Scientist: The target is very short patch repair endonuclease from Pseudomonadota: MADVVDRVTRSRMMSGIKGRNTLPELVVRRALHAAGFRYRLHAADLPGRPDIVLPKHRAVILIHGCFWHRHPGCRFTTTPATRPEFWAEKFARNVERDARNQQALQAMGWRIATVWECGVRQLDQHGIESLIAWICSDDSEYEERASPM

The starting design is a 71-residue minibinder: QITKKELIDEFREILAESQEDFKDLQLLLAQWKKDGGDGSLKHPIDWTKSQLKSTRKRIVKIKEYIEELRQ

In silico complex, binder last:
């Protein structure tokens, strides 16, 4: 009878293996907590295992490091000079995987916020309020990034 | 509800991804240090170091959970 794992135990274990406490993730989580939202940190049952899931609002928040996820036009999206073909292939696979996961989430009816590292670094009360307003809206997509100047 | 075997298999997939990420991040860090010895690449270096630390912790935790489930 010990061959099955209940949902609570699986959720605890999955939460324990999520990447721990990146600065962008902590900033967003703290803002949501302060605003009184309930969320799941760890949705292994969803495409791409989104960082933050708000089931009441049918919303997921994807927190992307700009370098790794290749944020277009961003100062943090640098490219290594050595072994450029290796890194180009690795980055292309990352971008393709991100696109597939987002498409799958949308096909399941999830609303998606993409929060870039560069956006979190400049996040102020206005940006927090904008994210919260989107969570409570019916809009399907949201992006938090550094302001273009 | 999920079987222990199914969850172990899920963890092994995540473990393999994490181990590959760790290897790639180690290579990347070495390249950044070589390319940015004048401090011009501080942000990518700091980010990479942070990712290595969190990825190492993830690998250790996954192995612990796999062992727990096998008991």
């Amino acid at each position: 009878m010990a061959d099955v794992v209940d949902r609570v135990t699986r959720s605890r274990m999955m939460s324990g293996i999520k990447g721990r406490n990146t600065l962008p993730e902590l900033v967003v989580r703290r803002a949501l907590h302060a605003a009184g939202f309930r969320y799941r940190l760890h949705a292994a049952d969803l495409p791409g295992r989104p960082d933050i899931v708000l089931p009441k609002h049918r919303a997921v928040i994807l927190i992307h490091g700009c370098f790794w996820h290749r944020h277009p036009g961003c100062r943090f999206t640098t490219t290594p000079a050595t072994r450029p073909e290796f890194w180009a292939e690795k980055f292309a696979r990352n971008v393709e995987r991100d696109a597939r996961n987002q498409q799958a989430l949308q096909a399941m009816g999830w609303r998606i916020a993409t929060v870039w590292e560069c956006g979190v670094r400049q996040l102020d009360q206005h940006g927090i309020e904008s994210l919260i307003a989107w969570i409570c809206s019916d809009d399907s997509e949201y992006e938090e990034r550094a302001s273009p100047m | 509800q999920i079987t222990k075997k199914e969850l172990i298999d899920e963890f092994r997939e995540i473990l393999a991804e994490s181990q590959e990420d760790f290897k790639d991040l180690q290579l990347l860090l070495a390249q950044w240090k070589k390319d940015g010895g004048d401090g011009s690449l501080k942000h990518p270096i700091d980010w990479t170091k942070s990712q290595l630390k969190s990825t190492r912790k993830r690998i250790v935790k996954i192995k612990e959970y796999i062992e727990e489930l096998r008991q």

Where do they meet?

Colleague: The binder has two helices. Its opening loop runs along target Asp3 to Val5, and both helices cover a hydrophobic patch of target Met13, Met14 and Ile17. The first helix also pairs acidic residues with target Arg10, Arg49 and Lys90, and reaches a region around target Phe67, Pro80 and Trp87. All structures and outcomes here are model predictions, so experiments might show something different.

Scientist: The starting sequence is our working design. What happens with S54N, where the second helix's Ser54 only grazes target Arg20?

Colleague: The modelled interaction is essentially unchanged. Asn54 brushes target Arg20 and Thr22, probably too lightly for an exchange of small polar residues to matter. Ser54 stays.

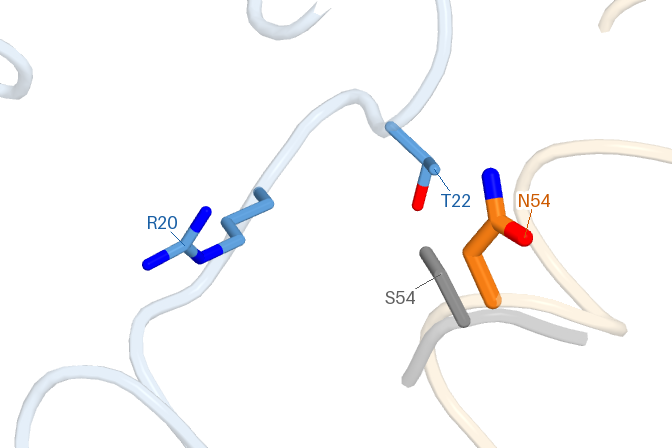
S54N is shown with the old side chain in gray, the new one in orange, and target Arg20 and Thr22 in blue. Here and below, any dashes link polar atoms that lie close in one sampled model; the text goes by what most predictions agree on, which may be fewer bonds.

Scientist: Binder Lys4 lies against target Asp3 and hydrogen-bonds to the backbone there and at Ala2. How does K4M fare?

Colleague: The calculation disfavors it, and the candidate has no reliable placement. Methionine keeps a long side chain but removes a positive charge, which may be useful beside the target's aspartate.

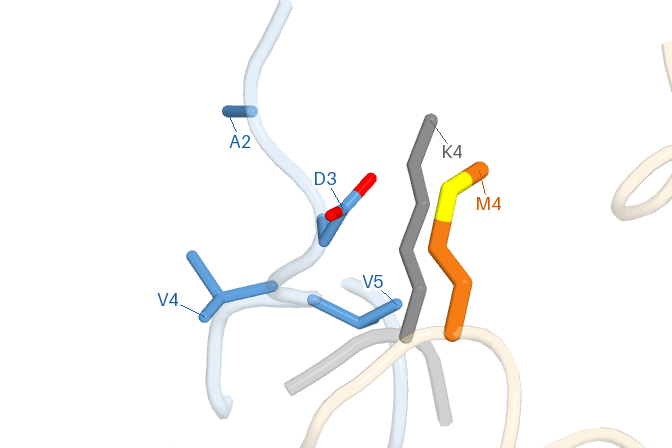
K4M appears with target Ala2, Asp3, Val4 and Val5.

Scientist: And Y65L? In the second helix, Tyr65 covers target Met13, Gly16 and Ile17.

Colleague: The prediction is about the same, so Tyr65 remains. Leucine loses target Gly16 but still meets Met13 and Ile17, suggesting that hydrophobic contact here does not require an aromatic ring.

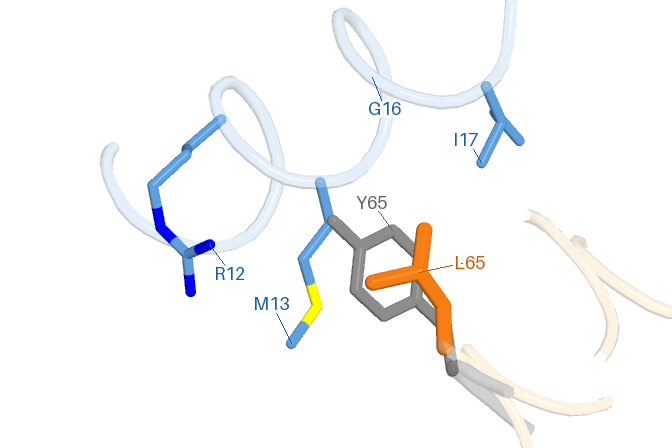
Y65L is drawn beside target Arg12, Met13, Gly16 and Ile17.

Scientist: L7I/H43D alters both helices. Leu7 rests on target Val5 and Arg10, while His43 touches target Phe76 and hydrogen-bonds to Glu117 and Arg121. What follows?

Colleague: The modelled interaction gets weaker, and the new contacts are uncertain. Isoleucine branches near the backbone and may fit less well, or aspartate may repel target Glu117. This candidate cannot separate the two.

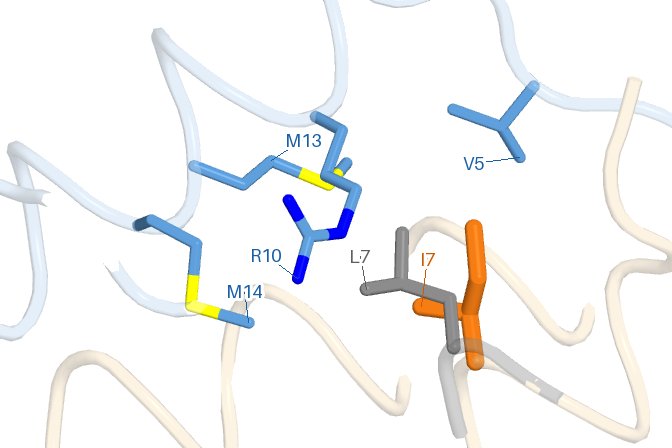
L7I is overlaid on the earlier design's pose, with target Val5, Arg10, Met13 and Met14.

Scientist: What about L69E, near the binder's C-terminus, where Leu69 sits against target Met13?

Colleague: It is strongly disfavored by the calculation, with no dependable bound arrangement. The likely cost is putting a carboxylate, which prefers water, where leucine shields a nonpolar methionine.

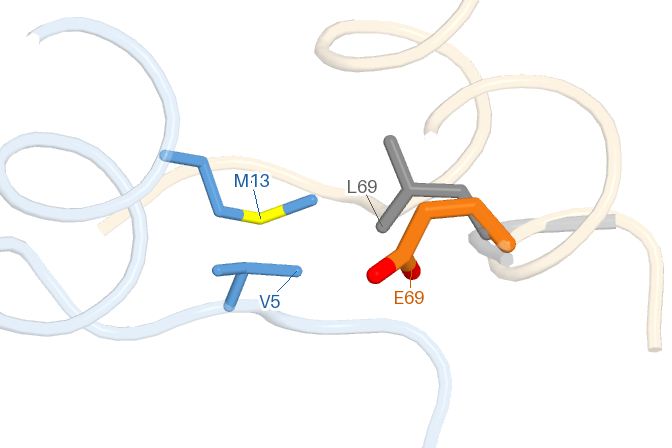
L69E is shown near target Val5 and Met13.

Scientist: Binder Ile62 contacts target Ile17 from the second helix. What does I62Y do?

Colleague: It weakens the modelled interaction. Where the tyrosine settles is unclear, but its large ring and polar hydroxyl may not suit the space that isoleucine fills.

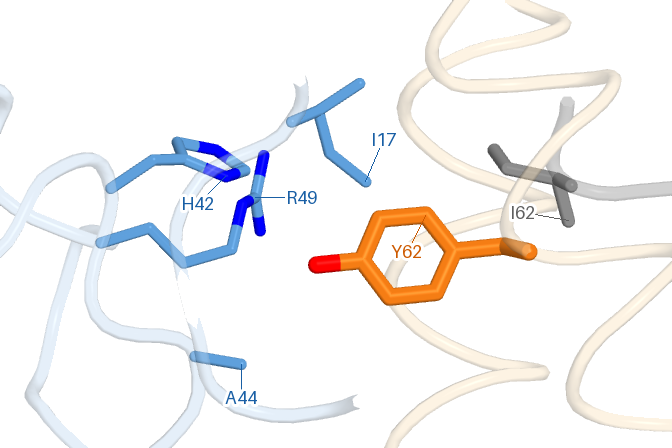
I62Y appears with target Ile17, His42, Ala44 and Arg49.

Scientist: In the binder's opening loop, Gln1 rests on target Val4, and Thr3 skims target Asp3 to Val5. How about Q1V/T3H?

Colleague: The calculation has no real preference, and neither replacement is kept. Val1 makes only glancing contacts, while His3 takes over against target Val4. Binder Lys4 gains contact with target Val5, and binder Arg58 comes near the similarly charged target Arg20. These gains and losses may cancel.

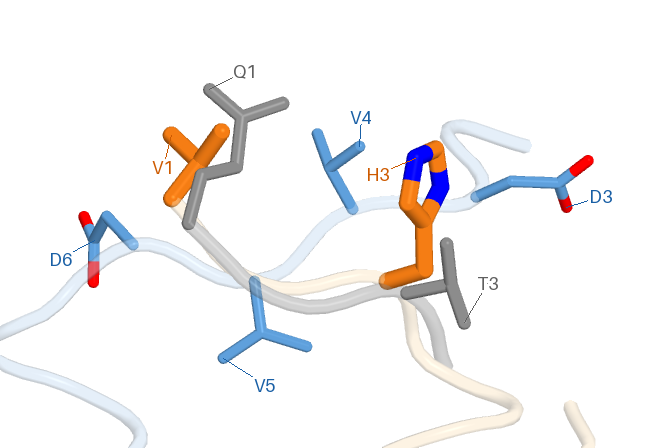
Q1V/T3H is drawn along target Asp3, Val4, Val5 and Asp6.

Scientist: Phe11 in the first helix spans target Met13, Met14 and Ile17. What is predicted for F11E?

Colleague: A weaker modelled interaction, without a trustworthy pose. Glutamate probably cannot replace the broad nonpolar face of the ring, and burying its charge in that patch would be costly.

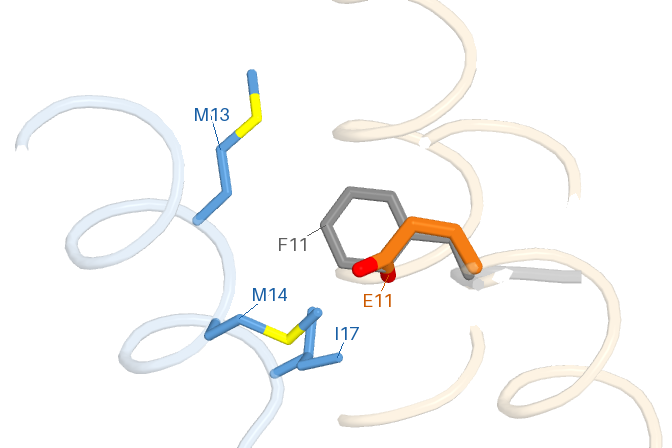
F11E is laid onto the earlier design's pose beside target Met13, Met14 and Ile17.

Scientist: E10D/D24I replaces two acids in the first helix. Glu10 forms a salt bridge with target Arg10 and touches Met14, while Asp24 lies against target Lys90 and pairs with its charge. What happens?

Colleague: The calculation disfavors the pair and leaves its placement uncertain. The shorter aspartate may reach target Arg10 less easily, and isoleucine cannot form a salt bridge with target Lys90. Either could contribute.

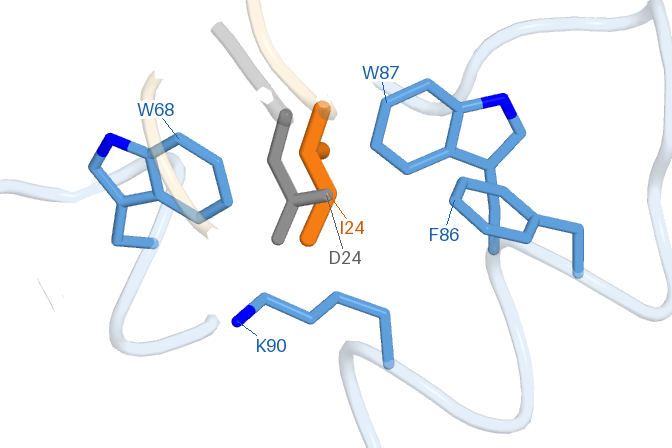
D24I is shown with target Trp68, Phe86, Trp87 and Lys90.

Scientist: F11V/Y65E changes the binder's phenylalanine on the hydrophobic patch and its tyrosine over target Met13, Gly16 and Ile17. How does it compare?

Colleague: This candidate is disfavored by the calculation, and its contacts are unresolved. Valine offers less surface and glutamate brings charge to the hydrophobic patch, so either or both could be responsible.

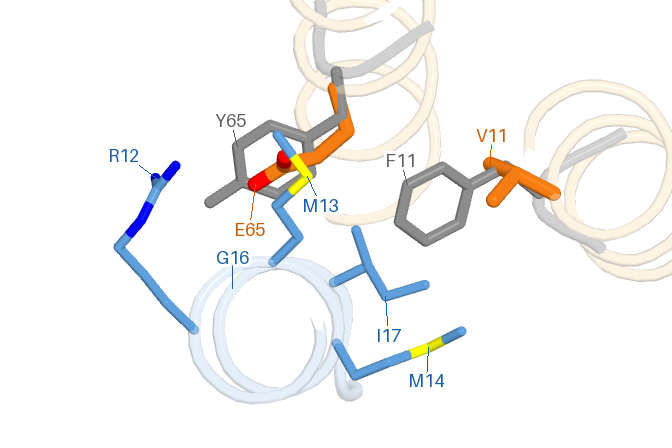
F11V/Y65E is overlaid on the earlier design's pose with target Arg12, Met13, Met14, Gly16 and Ile17.

Scientist: And E10D/D24Y, at the two binder acids that pair with target Arg10 and Lys90?

Colleague: The modelled interaction gets weaker, with no reliable geometry to inspect. Tyrosine might seem suited to nearby target Trp68, Phe86 and Trp87, but it adds bulk and gives up the charge facing Lys90. Both candidates that change position 24 also carry E10D, so neither isolates the cause.

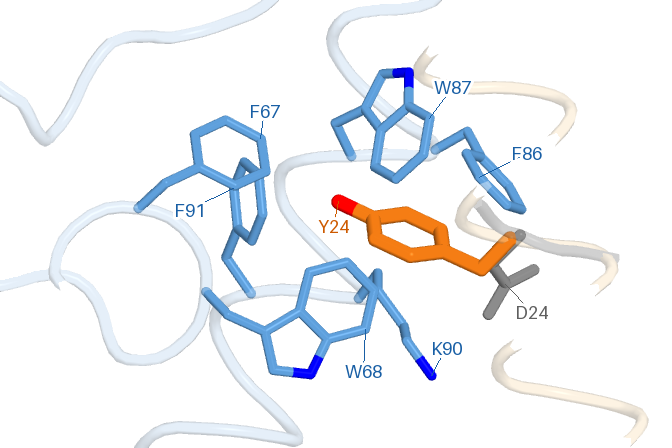
D24Y is laid onto the earlier design's pose among target Phe67, Trp68, Phe86, Trp87, Lys90 and Phe91.

Scientist: Back in the opening loop, binder Gln1 touches target Val4, while binder Ile2 contacts target Val5 and Arg10 and shares a backbone hydrogen bond with Val5. What does Q1R/I2V give?

Colleague: No appreciable change in the prediction, so the working design stays. Arg1 still rests on target Val4. The smaller Val2 loses its packing against target Val5 but retains the hydrogen bond and the Arg10 contact. Pairing through the backbone may explain why these side chains can vary.

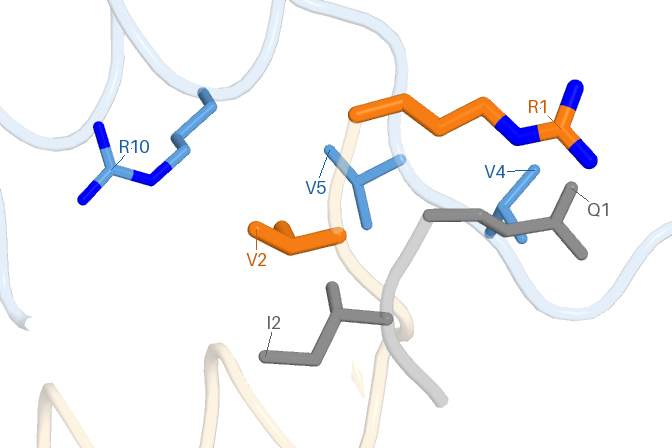
Q1R/I2V appears beside target Val4, Val5 and Arg10.

Scientist: What about D21E/G37P? Asp21 in the first helix only brushes target Trp68, and Gly37, in the loop between the helices, has no lasting contact with the target.

Colleague: The calculation favors it, and both replacements enter the working design. The contacts do not explain the gain: Glu21 still just grazes target Trp68, Pro37 finds no consistent partner, and binder Tyr65 loses target Gly16. Proline might stiffen the loop, and glutamate generally suits a helix better than aspartate, but neither effect is isolated.

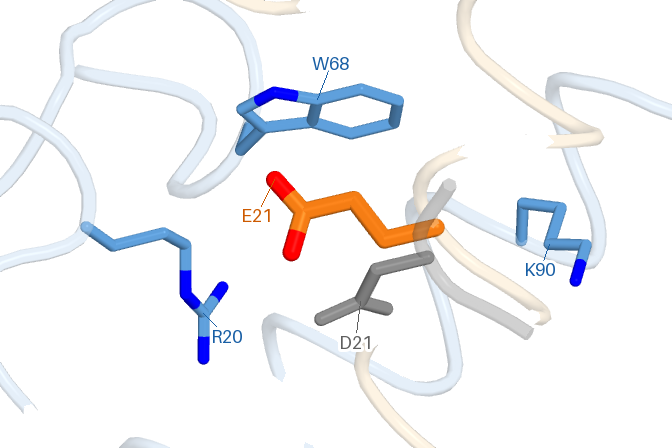
D21E is drawn with target Arg20, Trp68 and Lys90.

Scientist: E21D/R58L puts aspartate back near target Trp68 and changes the second helix's Arg58. That arginine lies on target Ile17 and hydrogen-bonds to its backbone, but is also close to the positive target Arg20. How does it come out?

Colleague: The modelled interaction gets weaker, and the new arrangement is uncertain. Leucine would relieve any repulsion but cannot make a side-chain hydrogen bond. That loss, the return to aspartate, or both may be responsible. Glu21 and Arg58 stay.

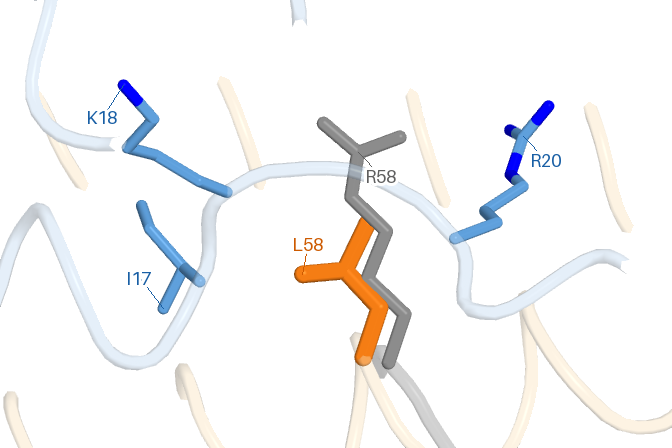
R58L is shown near target Ile17, Lys18 and Arg20.

Scientist: Binder Leu7 sits against target Val5 and Arg10. What is the effect of L7H?

Colleague: It is disfavored by the calculation. His7 touches the same two residues, so no lost partner accounts for the result. Its flat, more polar ring may match this surface less well than leucine does.

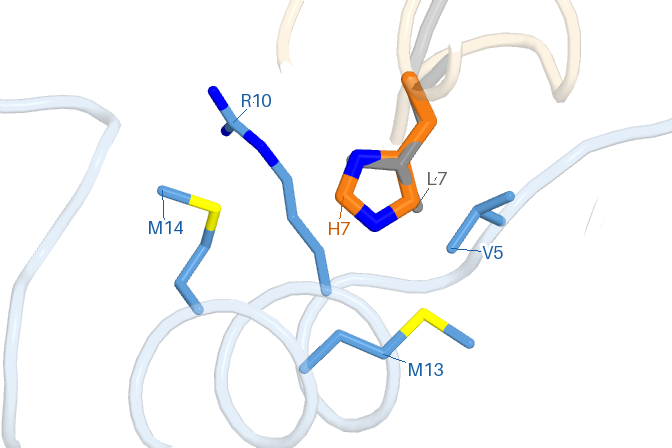
L7H appears with target Val5, Arg10, Met13 and Met14.

Scientist: E10K reverses the charge of binder Glu10, which pairs with target Arg10 and touches Met14. What does the calculation say?

Colleague: It finds little difference, and Glu10 is retained. Lys10 only skims target Ala44. Binder Leu7 loses target Arg10 and binder Ile14 loses target Met14, while binder Tyr65 regains target Gly16. The salt bridge therefore seems dispensable, which hints that position 24 matters more in the earlier pairs, although lysine and aspartate need not behave alike.

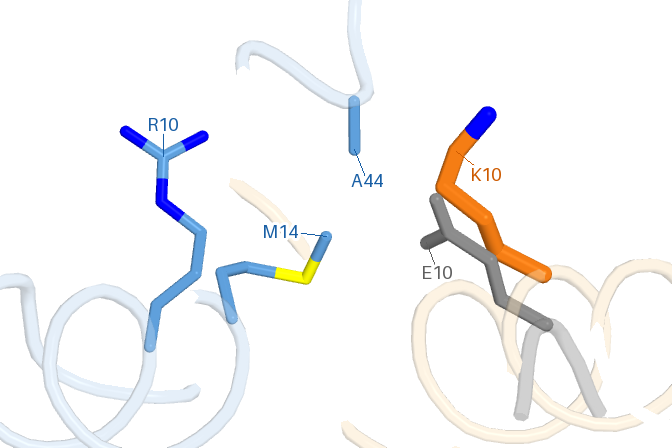
E10K is drawn beside target Arg10, Met14 and Ala44.

Scientist: And K4D, at the start of the first helix? Lys4 now contacts target Asp3 and Val5, with a backbone hydrogen bond to Asp3.

Colleague: The modelled interaction gets much weaker, and no dependable pose emerges. Aspartate probably repels target Asp3. That would fit the milder loss with K4M, which removes the positive charge without reversing it.

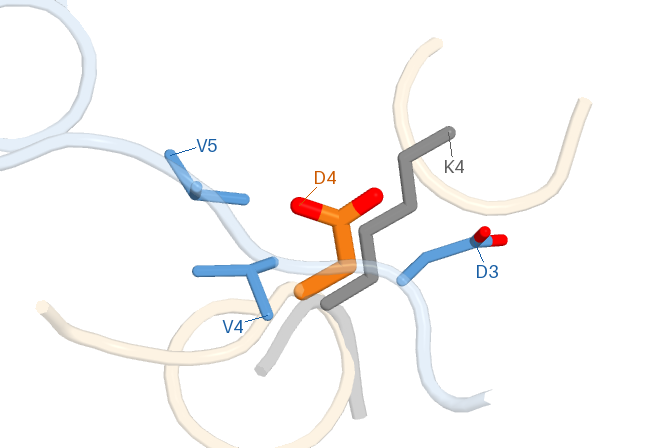
K4D is overlaid on the earlier design's pose with target Asp3, Val4 and Val5.

Scientist: Toward the other end of that helix, binder Gln31 rests on target Thr82 and Trp87 and hydrogen-bonds to the tryptophan. How does Q31D fare?

Colleague: It is strongly favored by the calculation and joins the working design. Asp31 keeps the contact with target Thr82 and the hydrogen bond to Trp87, though it no longer packs against that ring. It also meets target Arg83 and forms a salt bridge with it. This new charge pair is the likely source of the gain.

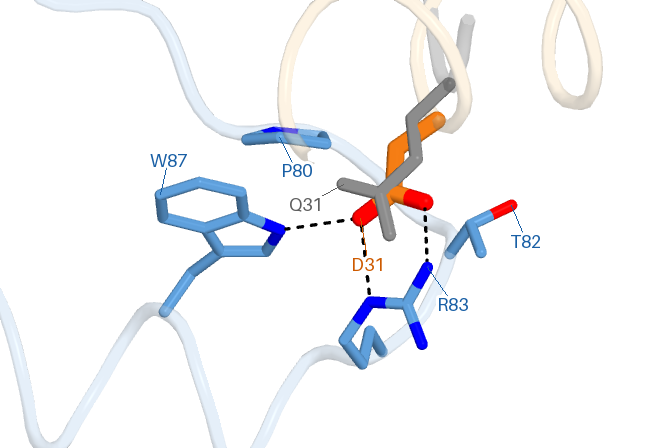
Q31D is shown with target Pro80, Thr82, Arg83 and Trp87.

Scientist: What about K23E? Lys23 is in the same helix and has no persistent contact with the target.

Colleague: The modelled interaction holds about level, so Lys23 stays. Glu23 has no regular partner either, although binder Lys4 regains its hydrogen bond to the backbone of target Ala2. Added negative charge seems to do little without a target residue to pair with.

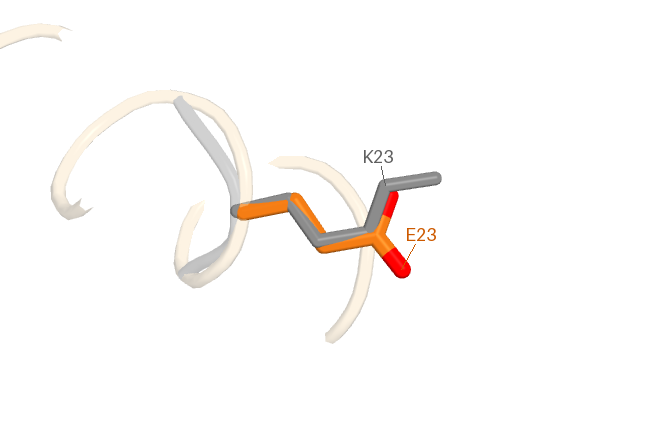
K23E is shown with no target residue close enough to be drawn.

Scientist: Which design comes out best overall?

Colleague: The one carrying D21E/Q31D/G37P, which the calculation strongly favors over the start, with a confidently predicted interface: QITKKELIDEFREILAESQEEFKDLQLLLADWKKDGPDGSLKHPIDWTKSQLKSTRKRIVKIKEYIEELRQ

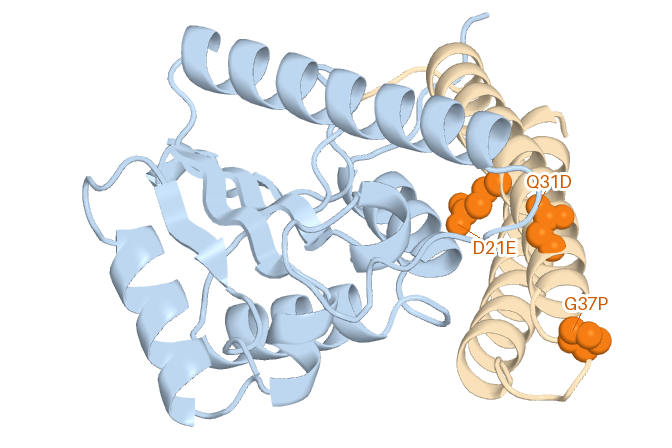
The final complex has the target in pale blue and the binder in pale orange, with the side chains of D21E/Q31D/G37P as orange spheres.

Scientist: So what does this target want from a binder?

Colleague: The predictions favor nonpolar cover for target Val5, Met13, Met14 and Ile17, supplied by binder Leu7, Phe11, Ile62 and Leu69, with either tyrosine or leucine at position 65. In the modelled complex, binder Leu27, Leu28, Trp32 and Trp47 cover a second region around target Phe67, Pro80 and Trp87, though no candidate tests them.

Around those patches, the predictions favor well-placed charges: aspartate at binder position 31 for target Arg83, lysine at 4 beside target Asp3, and probably aspartate at 24 for target Lys90. Binder Glu21 and Pro37 are favored as a pair, while the first three positions and positions 10, 23 and 54 tolerate some change.

They disfavor acids at binder positions 4, 11 and 69, methionine at 4, histidine at 7 and tyrosine at 62. The largest predicted losses come from placing a negative charge beside target Asp3 or, at position 69, against target Met13.